Nanobody mutations at the surface of a cyanobacterial toxin

The target is a toxin from Cyanobacteriota, or possibly one domain of it: MTAQFRLTEPAIQDIEQIADYIARQSGLDRADRFLNKLDAKFAKIAQFPNLGRQRDEILPGLRSLPMDNYLILYMVIGQDVEIFRVVSGYRDLSVLFTDADD

The starting binder is a nanobody (VHH) of 124 residues: QVQLQESGGGLVQAGGSLRLSCAASGRTFLARYMGWFRQAPGKEREFVATVNGITGTTVYADFVKGRFTLSRDNAKNMVYLQMNSLKPEDTAVYYCGASITFFNPRSAENYAYWGQGTQVTVSS

The site spans target helices and a strand running from Q4 to L7. The binder's CDR1 loop meets the helices: its R27 and R32 form salt bridges with target D20 and D32, and its F29 rests among target A19, A23, L28 and A31. CDR3 covers hydrophobic target residues, including F5, L7, I12, I15 and F42, and hydrogen-bonds to target E16 and D39.

Numbering is sequential along each chain and follows no antibody scheme. Each round mutates the best design so far, called the template. All structures and effects described here come from computation, and none from experiment.

Round 1. The mutation is E to Q at position 109 in CDR3, where the glutamate only grazes target F5, R6 and L7. Predicted binding is essentially unchanged, so the starting design remains the template. Q109 lies against target R6 and hydrogen-bonds to it, but losing a negative charge near that arginine may offset the gain.

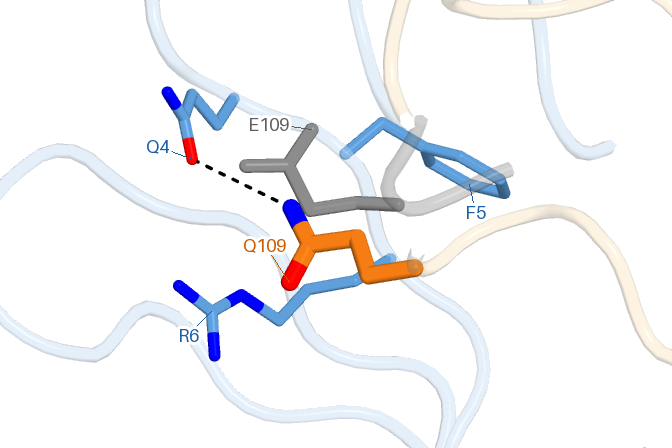
E to Q at binder position 109 beside target Q4, F5 and R6, with the old side chain gray, the new one orange and target residues blue. Throughout, dashed lines are the polar contacts of just the one model drawn; only those that persist from model to model count as bonds in the text.

Round 2. A to H at position 112 replaces a CDR3 alanine that touches target I12. The variant is predicted to bind better and becomes the template. H112 reaches target L7 as well as I12, so the larger side chain probably covers more hydrophobic surface. Elsewhere, binder Q1 and L30 gain contacts, while binder F103 loses its backbone hydrogen bond to target D39.

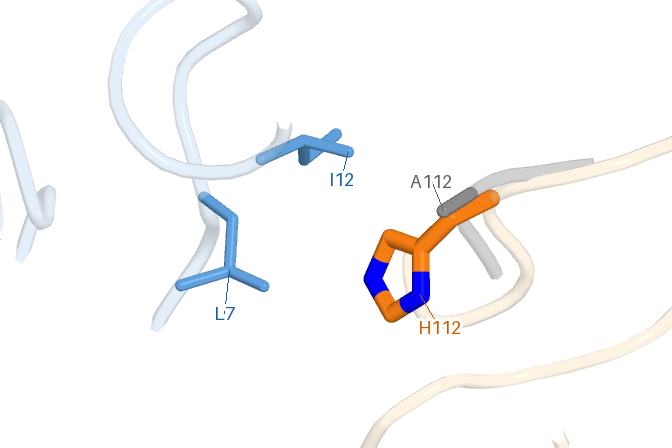
A to H at binder position 112, with target L7 and I12.

Round 3. CDR3 receives N to S at position 104 and Y to A at position 113. The asparagine hydrogen-bonds to target Q4, and the tyrosine both leans on and hydrogen-bonds to target E16. Together the mutations are expected to reduce affinity, and both are dropped. S104 only brushes target F5, and A113 makes no lasting contact. Either lost hydrogen bond could contribute.

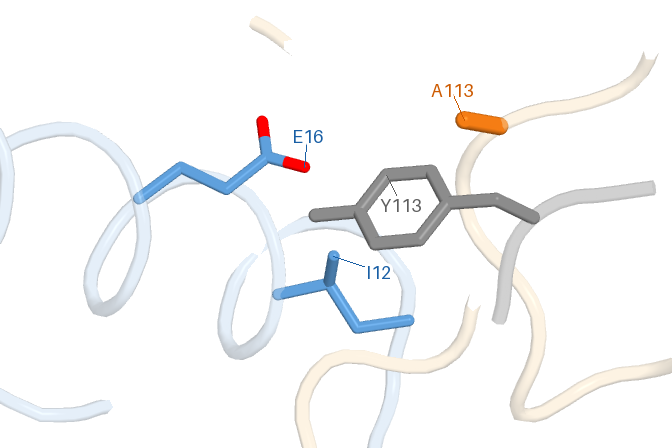
Y to A at binder position 113, with target I12 and E16.

Round 4. I to T at position 100 comes with F to Q at position 102, both in CDR3. The isoleucine sits against target L7, I12 and I15, while the phenylalanine contacts target D39 and bonds to it through its backbone. This design is predicted to bind far worse and is discarded. It cannot be placed reliably on the target, so there are no new contacts to read. Losing hydrophobic side chains is a plausible cause, though the two effects cannot be separated here.

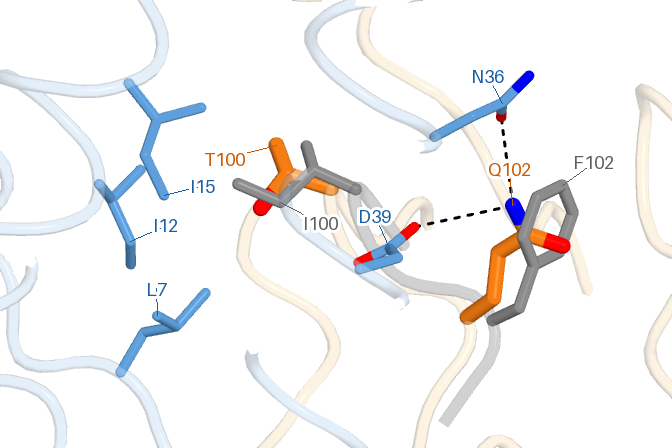
F to Q at binder position 102 and I to T at position 100, with target L7, I12, I15, N36 and D39.

Round 5. The mutations are F to T at position 102 and F to Y at position 103. Binder F102 meets target D39, and binder F103 lies against target F5 and A46. The pair is expected to enhance affinity and joins the template. T102 adds a side-chain hydrogen bond to target D39, while Y103 keeps the ring contacts and bonds to the backbone of target A3. Each new hydroxyl appears to find a partner without displacing that residue's earlier contacts, and either or both may help.

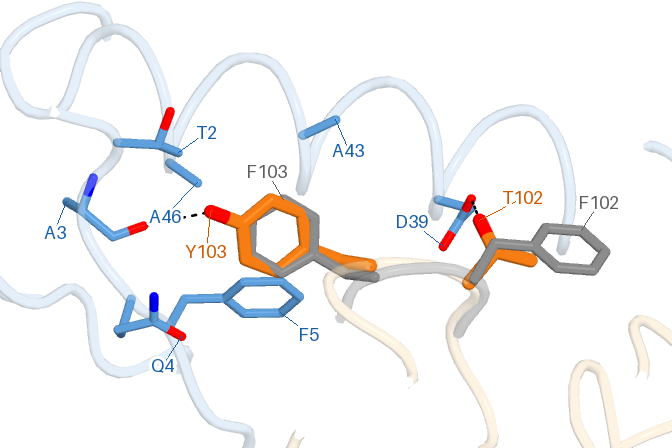
F to Y at binder position 103 and F to T at position 102, with target residues including A3, F5, D39 and A46.

Round 6. This round combines T to F at position 102, Y to N at position 103 and H to A at position 112. The threonine bonds to target D39, the tyrosine engages target A3, F5 and A46, and the histidine touches target I12. Expected affinity stays about level, and the template stands. F102 lacks the side-chain bond to target D39, A112 still touches target I12, and N103 contacts target F5 and bonds to its backbone. That new bond may compensate for the two reversions.

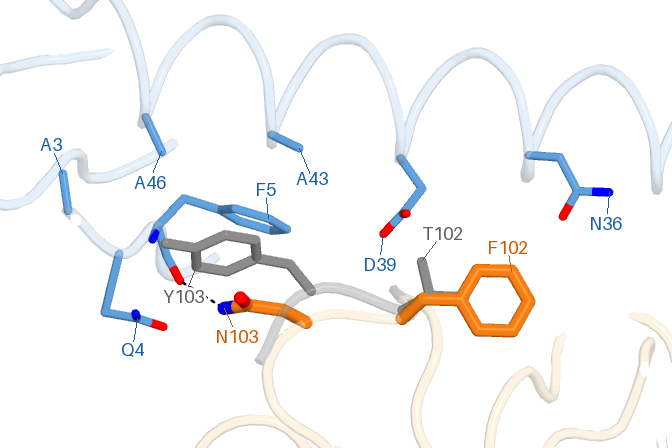
Y to N at binder position 103 and T to F at position 102, near target A3, F5, D39 and A46.

Round 7. T to Y at position 101 alters a CDR3 threonine nestled against target F5, L7 and F42. The result is predicted to bind worse, so threonine stays. Y101 touches target F5 and F42 but not L7, and a new salt bridge between binder E109 and target R6 does not make up the difference. The ring may be too bulky for this spot.

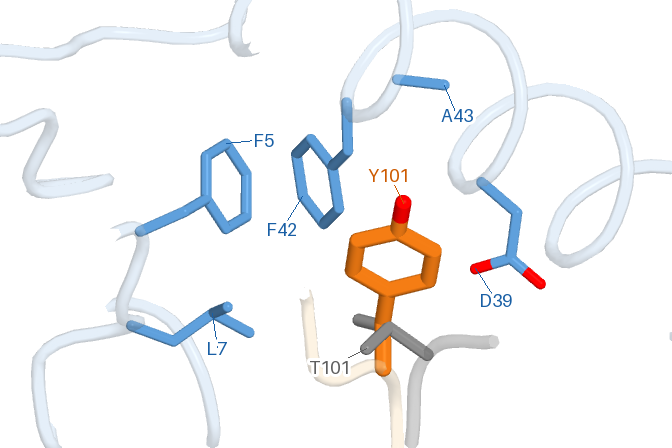
T to Y at binder position 101, with target F5, L7, D39, F42 and A43.

Round 8. Y to W at position 103 is paired with N to D at position 110, also in CDR3. The tyrosine bonds to the target A3 backbone and touches target F5 and A46, while the asparagine skims target F5 and R6. Reduced affinity is expected, and neither mutation is kept. W103 spreads over target T2, F5, A43 and A46 but loses the hydrogen bond, and D110 remains peripheral. The lost bond, the added bulk or the new charge could be responsible.

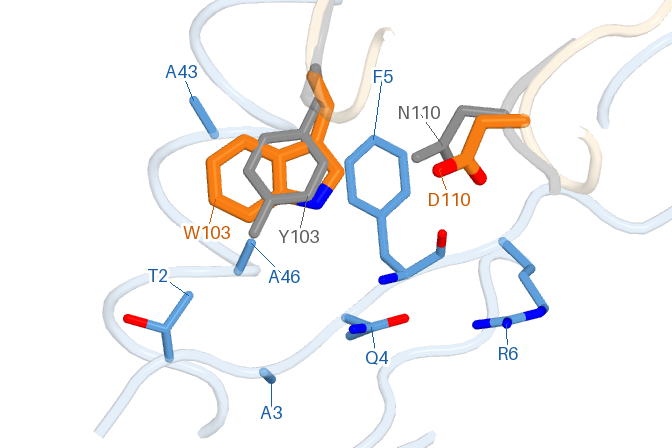
Y to W at binder position 103 and N to D at position 110, near target T2, A3, F5, R6 and A46.

Round 9. In CDR1, R to N at position 32 replaces an arginine that forms a salt bridge with target D32, lies along target L35 and hydrogen-bonds to target N36. The variant is predicted to bind far worse and is set aside. Binder N32 keeps only a faint contact with target N36, probably because it lacks both the reach and the positive charge of arginine.

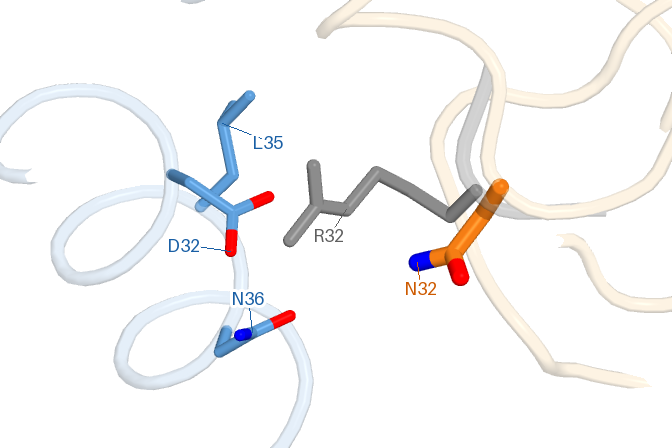
R to N at binder position 32, with target D32, L35 and N36.

Round 10. The mutation is I to L at position 100, where the template's isoleucine touches target I15. It is expected to enhance affinity and is carried forward. L100 contacts target L7 and I12. Leucine branches farther from the backbone and may fit this patch more comfortably, although isoleucine reaches the same residues in the starting design, so contacts alone do not explain the gain.

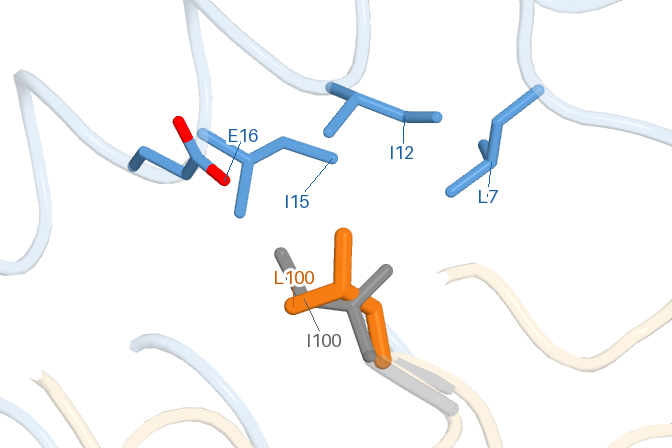
I to L at binder position 100, with target L7, I12, I15 and E16.

Round 11. G to L at position 53 changes a CDR2 glycine that has no stable contact with the target. Predicted affinity hardly moves, and the template keeps its glycine. The leucine also finds no partner, which likely explains the lack of effect.

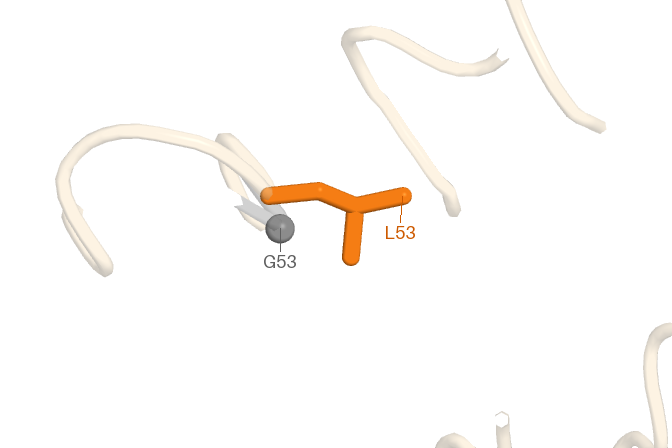
G to L at binder position 53, with no target residue near enough to draw.

Round 12. The mutations are Y to K at position 33 in CDR1, T to I at position 58 in CDR2 and N to Q at position 110. Neither the tyrosine nor the threonine engages the target consistently, and the asparagine just brushes target F5. The combination is predicted to bind far better, and all three enter the template. K33 and I58 stay off the interface, while the longer Q110 hydrogen-bonds to the target F5 backbone. Binder I54 also settles against target N36 and D39, and binder L30 leaves target L35. Both the new bond and a shift in the loops may contribute, but no single mutation can be credited.

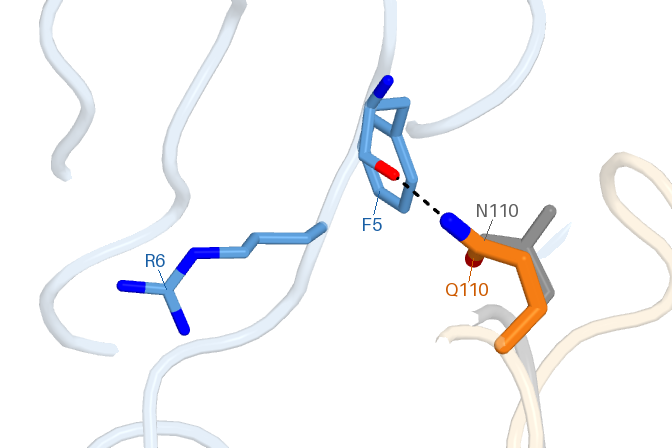
N to Q at binder position 110, with target F5 and R6.

Round 13. L to R at position 100 replaces the leucine that now touches target L7, I12 and I15. A large drop in affinity is expected, and the template is retained. No dependable bound arrangement emerges, plausibly because burying a long, charged side chain among hydrophobic residues is costly.

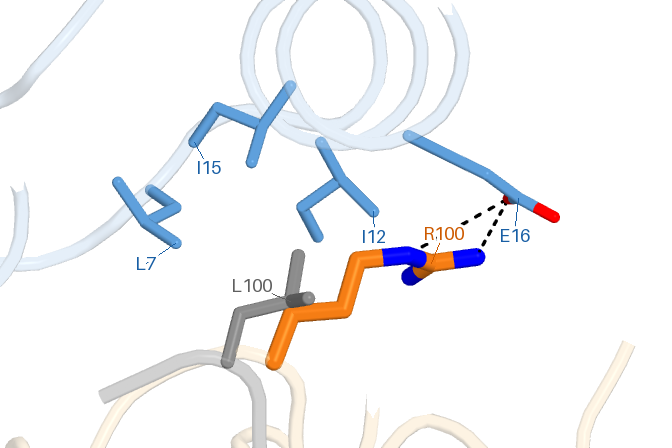
L to R at binder position 100, with target L7, I12, I15 and E16.

Round 14. L to T at position 100 changes the same leucine facing target L7, I12 and I15. This variant is predicted to bind far worse, so leucine remains. T100 makes only glancing contact with target L7, I15 and D39. It seems too short and polar for the patch, which suggests that it also contributes to the loss in round 4.

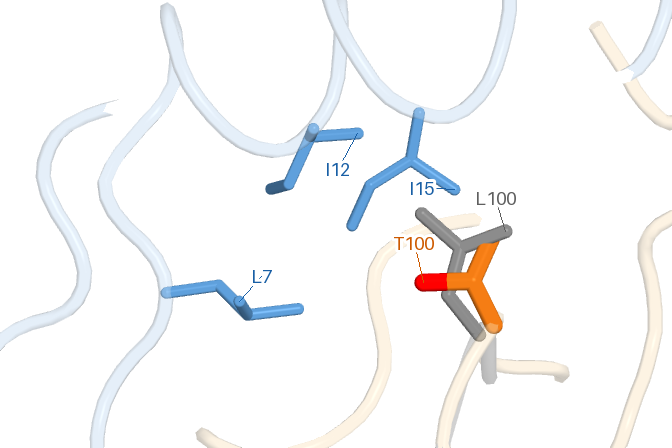
L to T at binder position 100, with target L7, I12 and I15.

Round 15. The mutation is T to F at position 101, where threonine rests on target L7 and F42. It is expected to reduce affinity sharply and is not adopted. F101 touches target F5, L7, I15, L38, D39 and F42, yet binder I54 loses target N36 and D39, and binder L100 loses target L7. The ring probably gains its contacts by displacing neighbors, consistent with the result for tyrosine here.

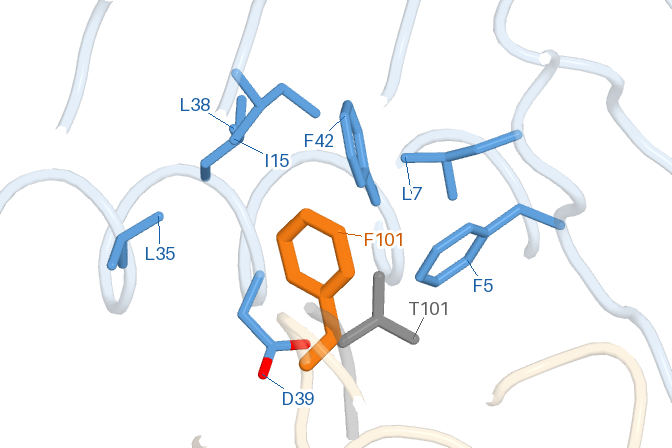
T to F at binder position 101, with target F5, L7, I15, L35, L38, D39 and F42.

Round 16. L to F at position 30 in CDR1 accompanies I to F at position 54 in CDR2. The leucine touches target E16, and the isoleucine touches target N36 and D39. The design is predicted to bind about as well as the template, which is kept. F30 adds target A19 while F54 gives up target D39, so the changes may cancel, or both may matter little.

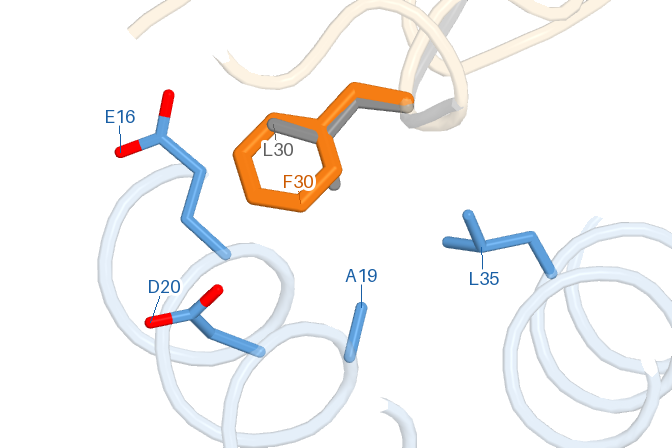
L to F at binder position 30, with target E16, A19, D20 and L35.

The best design is the template from round 12, carrying the new residues K33, I58, L100, T102, Y103, Q110 and H112. It is predicted to bind far better than the start, and its interface is modelled with confidence.

Its sequence is: QVQLQESGGGLVQAGGSLRLSCAASGRTFLARKMGWFRQAPGKEREFVATVNGITGTIVYADFVKGRFTLSRDNAKNMVYLQMNSLKPEDTAVYYCGASLTTYNPRSAEQYHYWGQGTQVTVSS

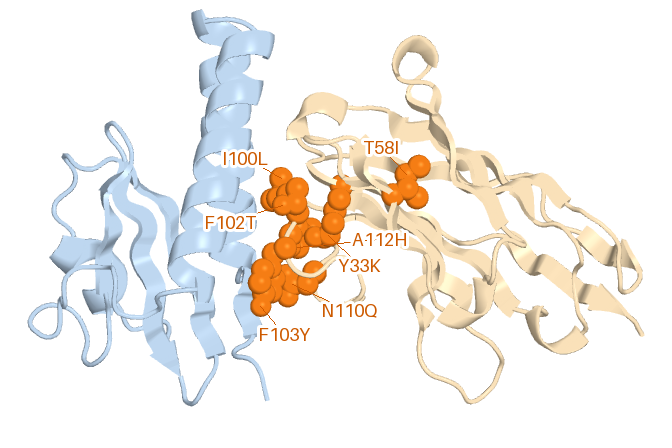
The whole final complex, with the target pale blue, the binder pale orange and side chains that differ from the start as orange spheres.

Against this target, the predictions favor a closely fitted hydrophobic center surrounded by polar partners. On the binder, that means leucine at position 100 for target L7, I12 and I15, a compact threonine at 101 beside target F42, and arginine at 32 to reach target D32 and N36.

Support for the surrounding hydrogen bonds comes from combined mutations and is less certain: binder T102 to target D39, binder Y113 to target E16, and binder Y103 and Q110 to the target backbone at A3 and F5. Histidine is favored over alanine at binder position 112, near target L7 and I12. Binder R27 and F29 contact the target in both the starting and final designs but are untested.

The predictions argue against arginine or threonine at position 100, aromatic rings at 101, and a short, neutral replacement at 32. They also caution against adding bulk simply to touch more of the target, since a larger side chain can cost its neighbors their contacts.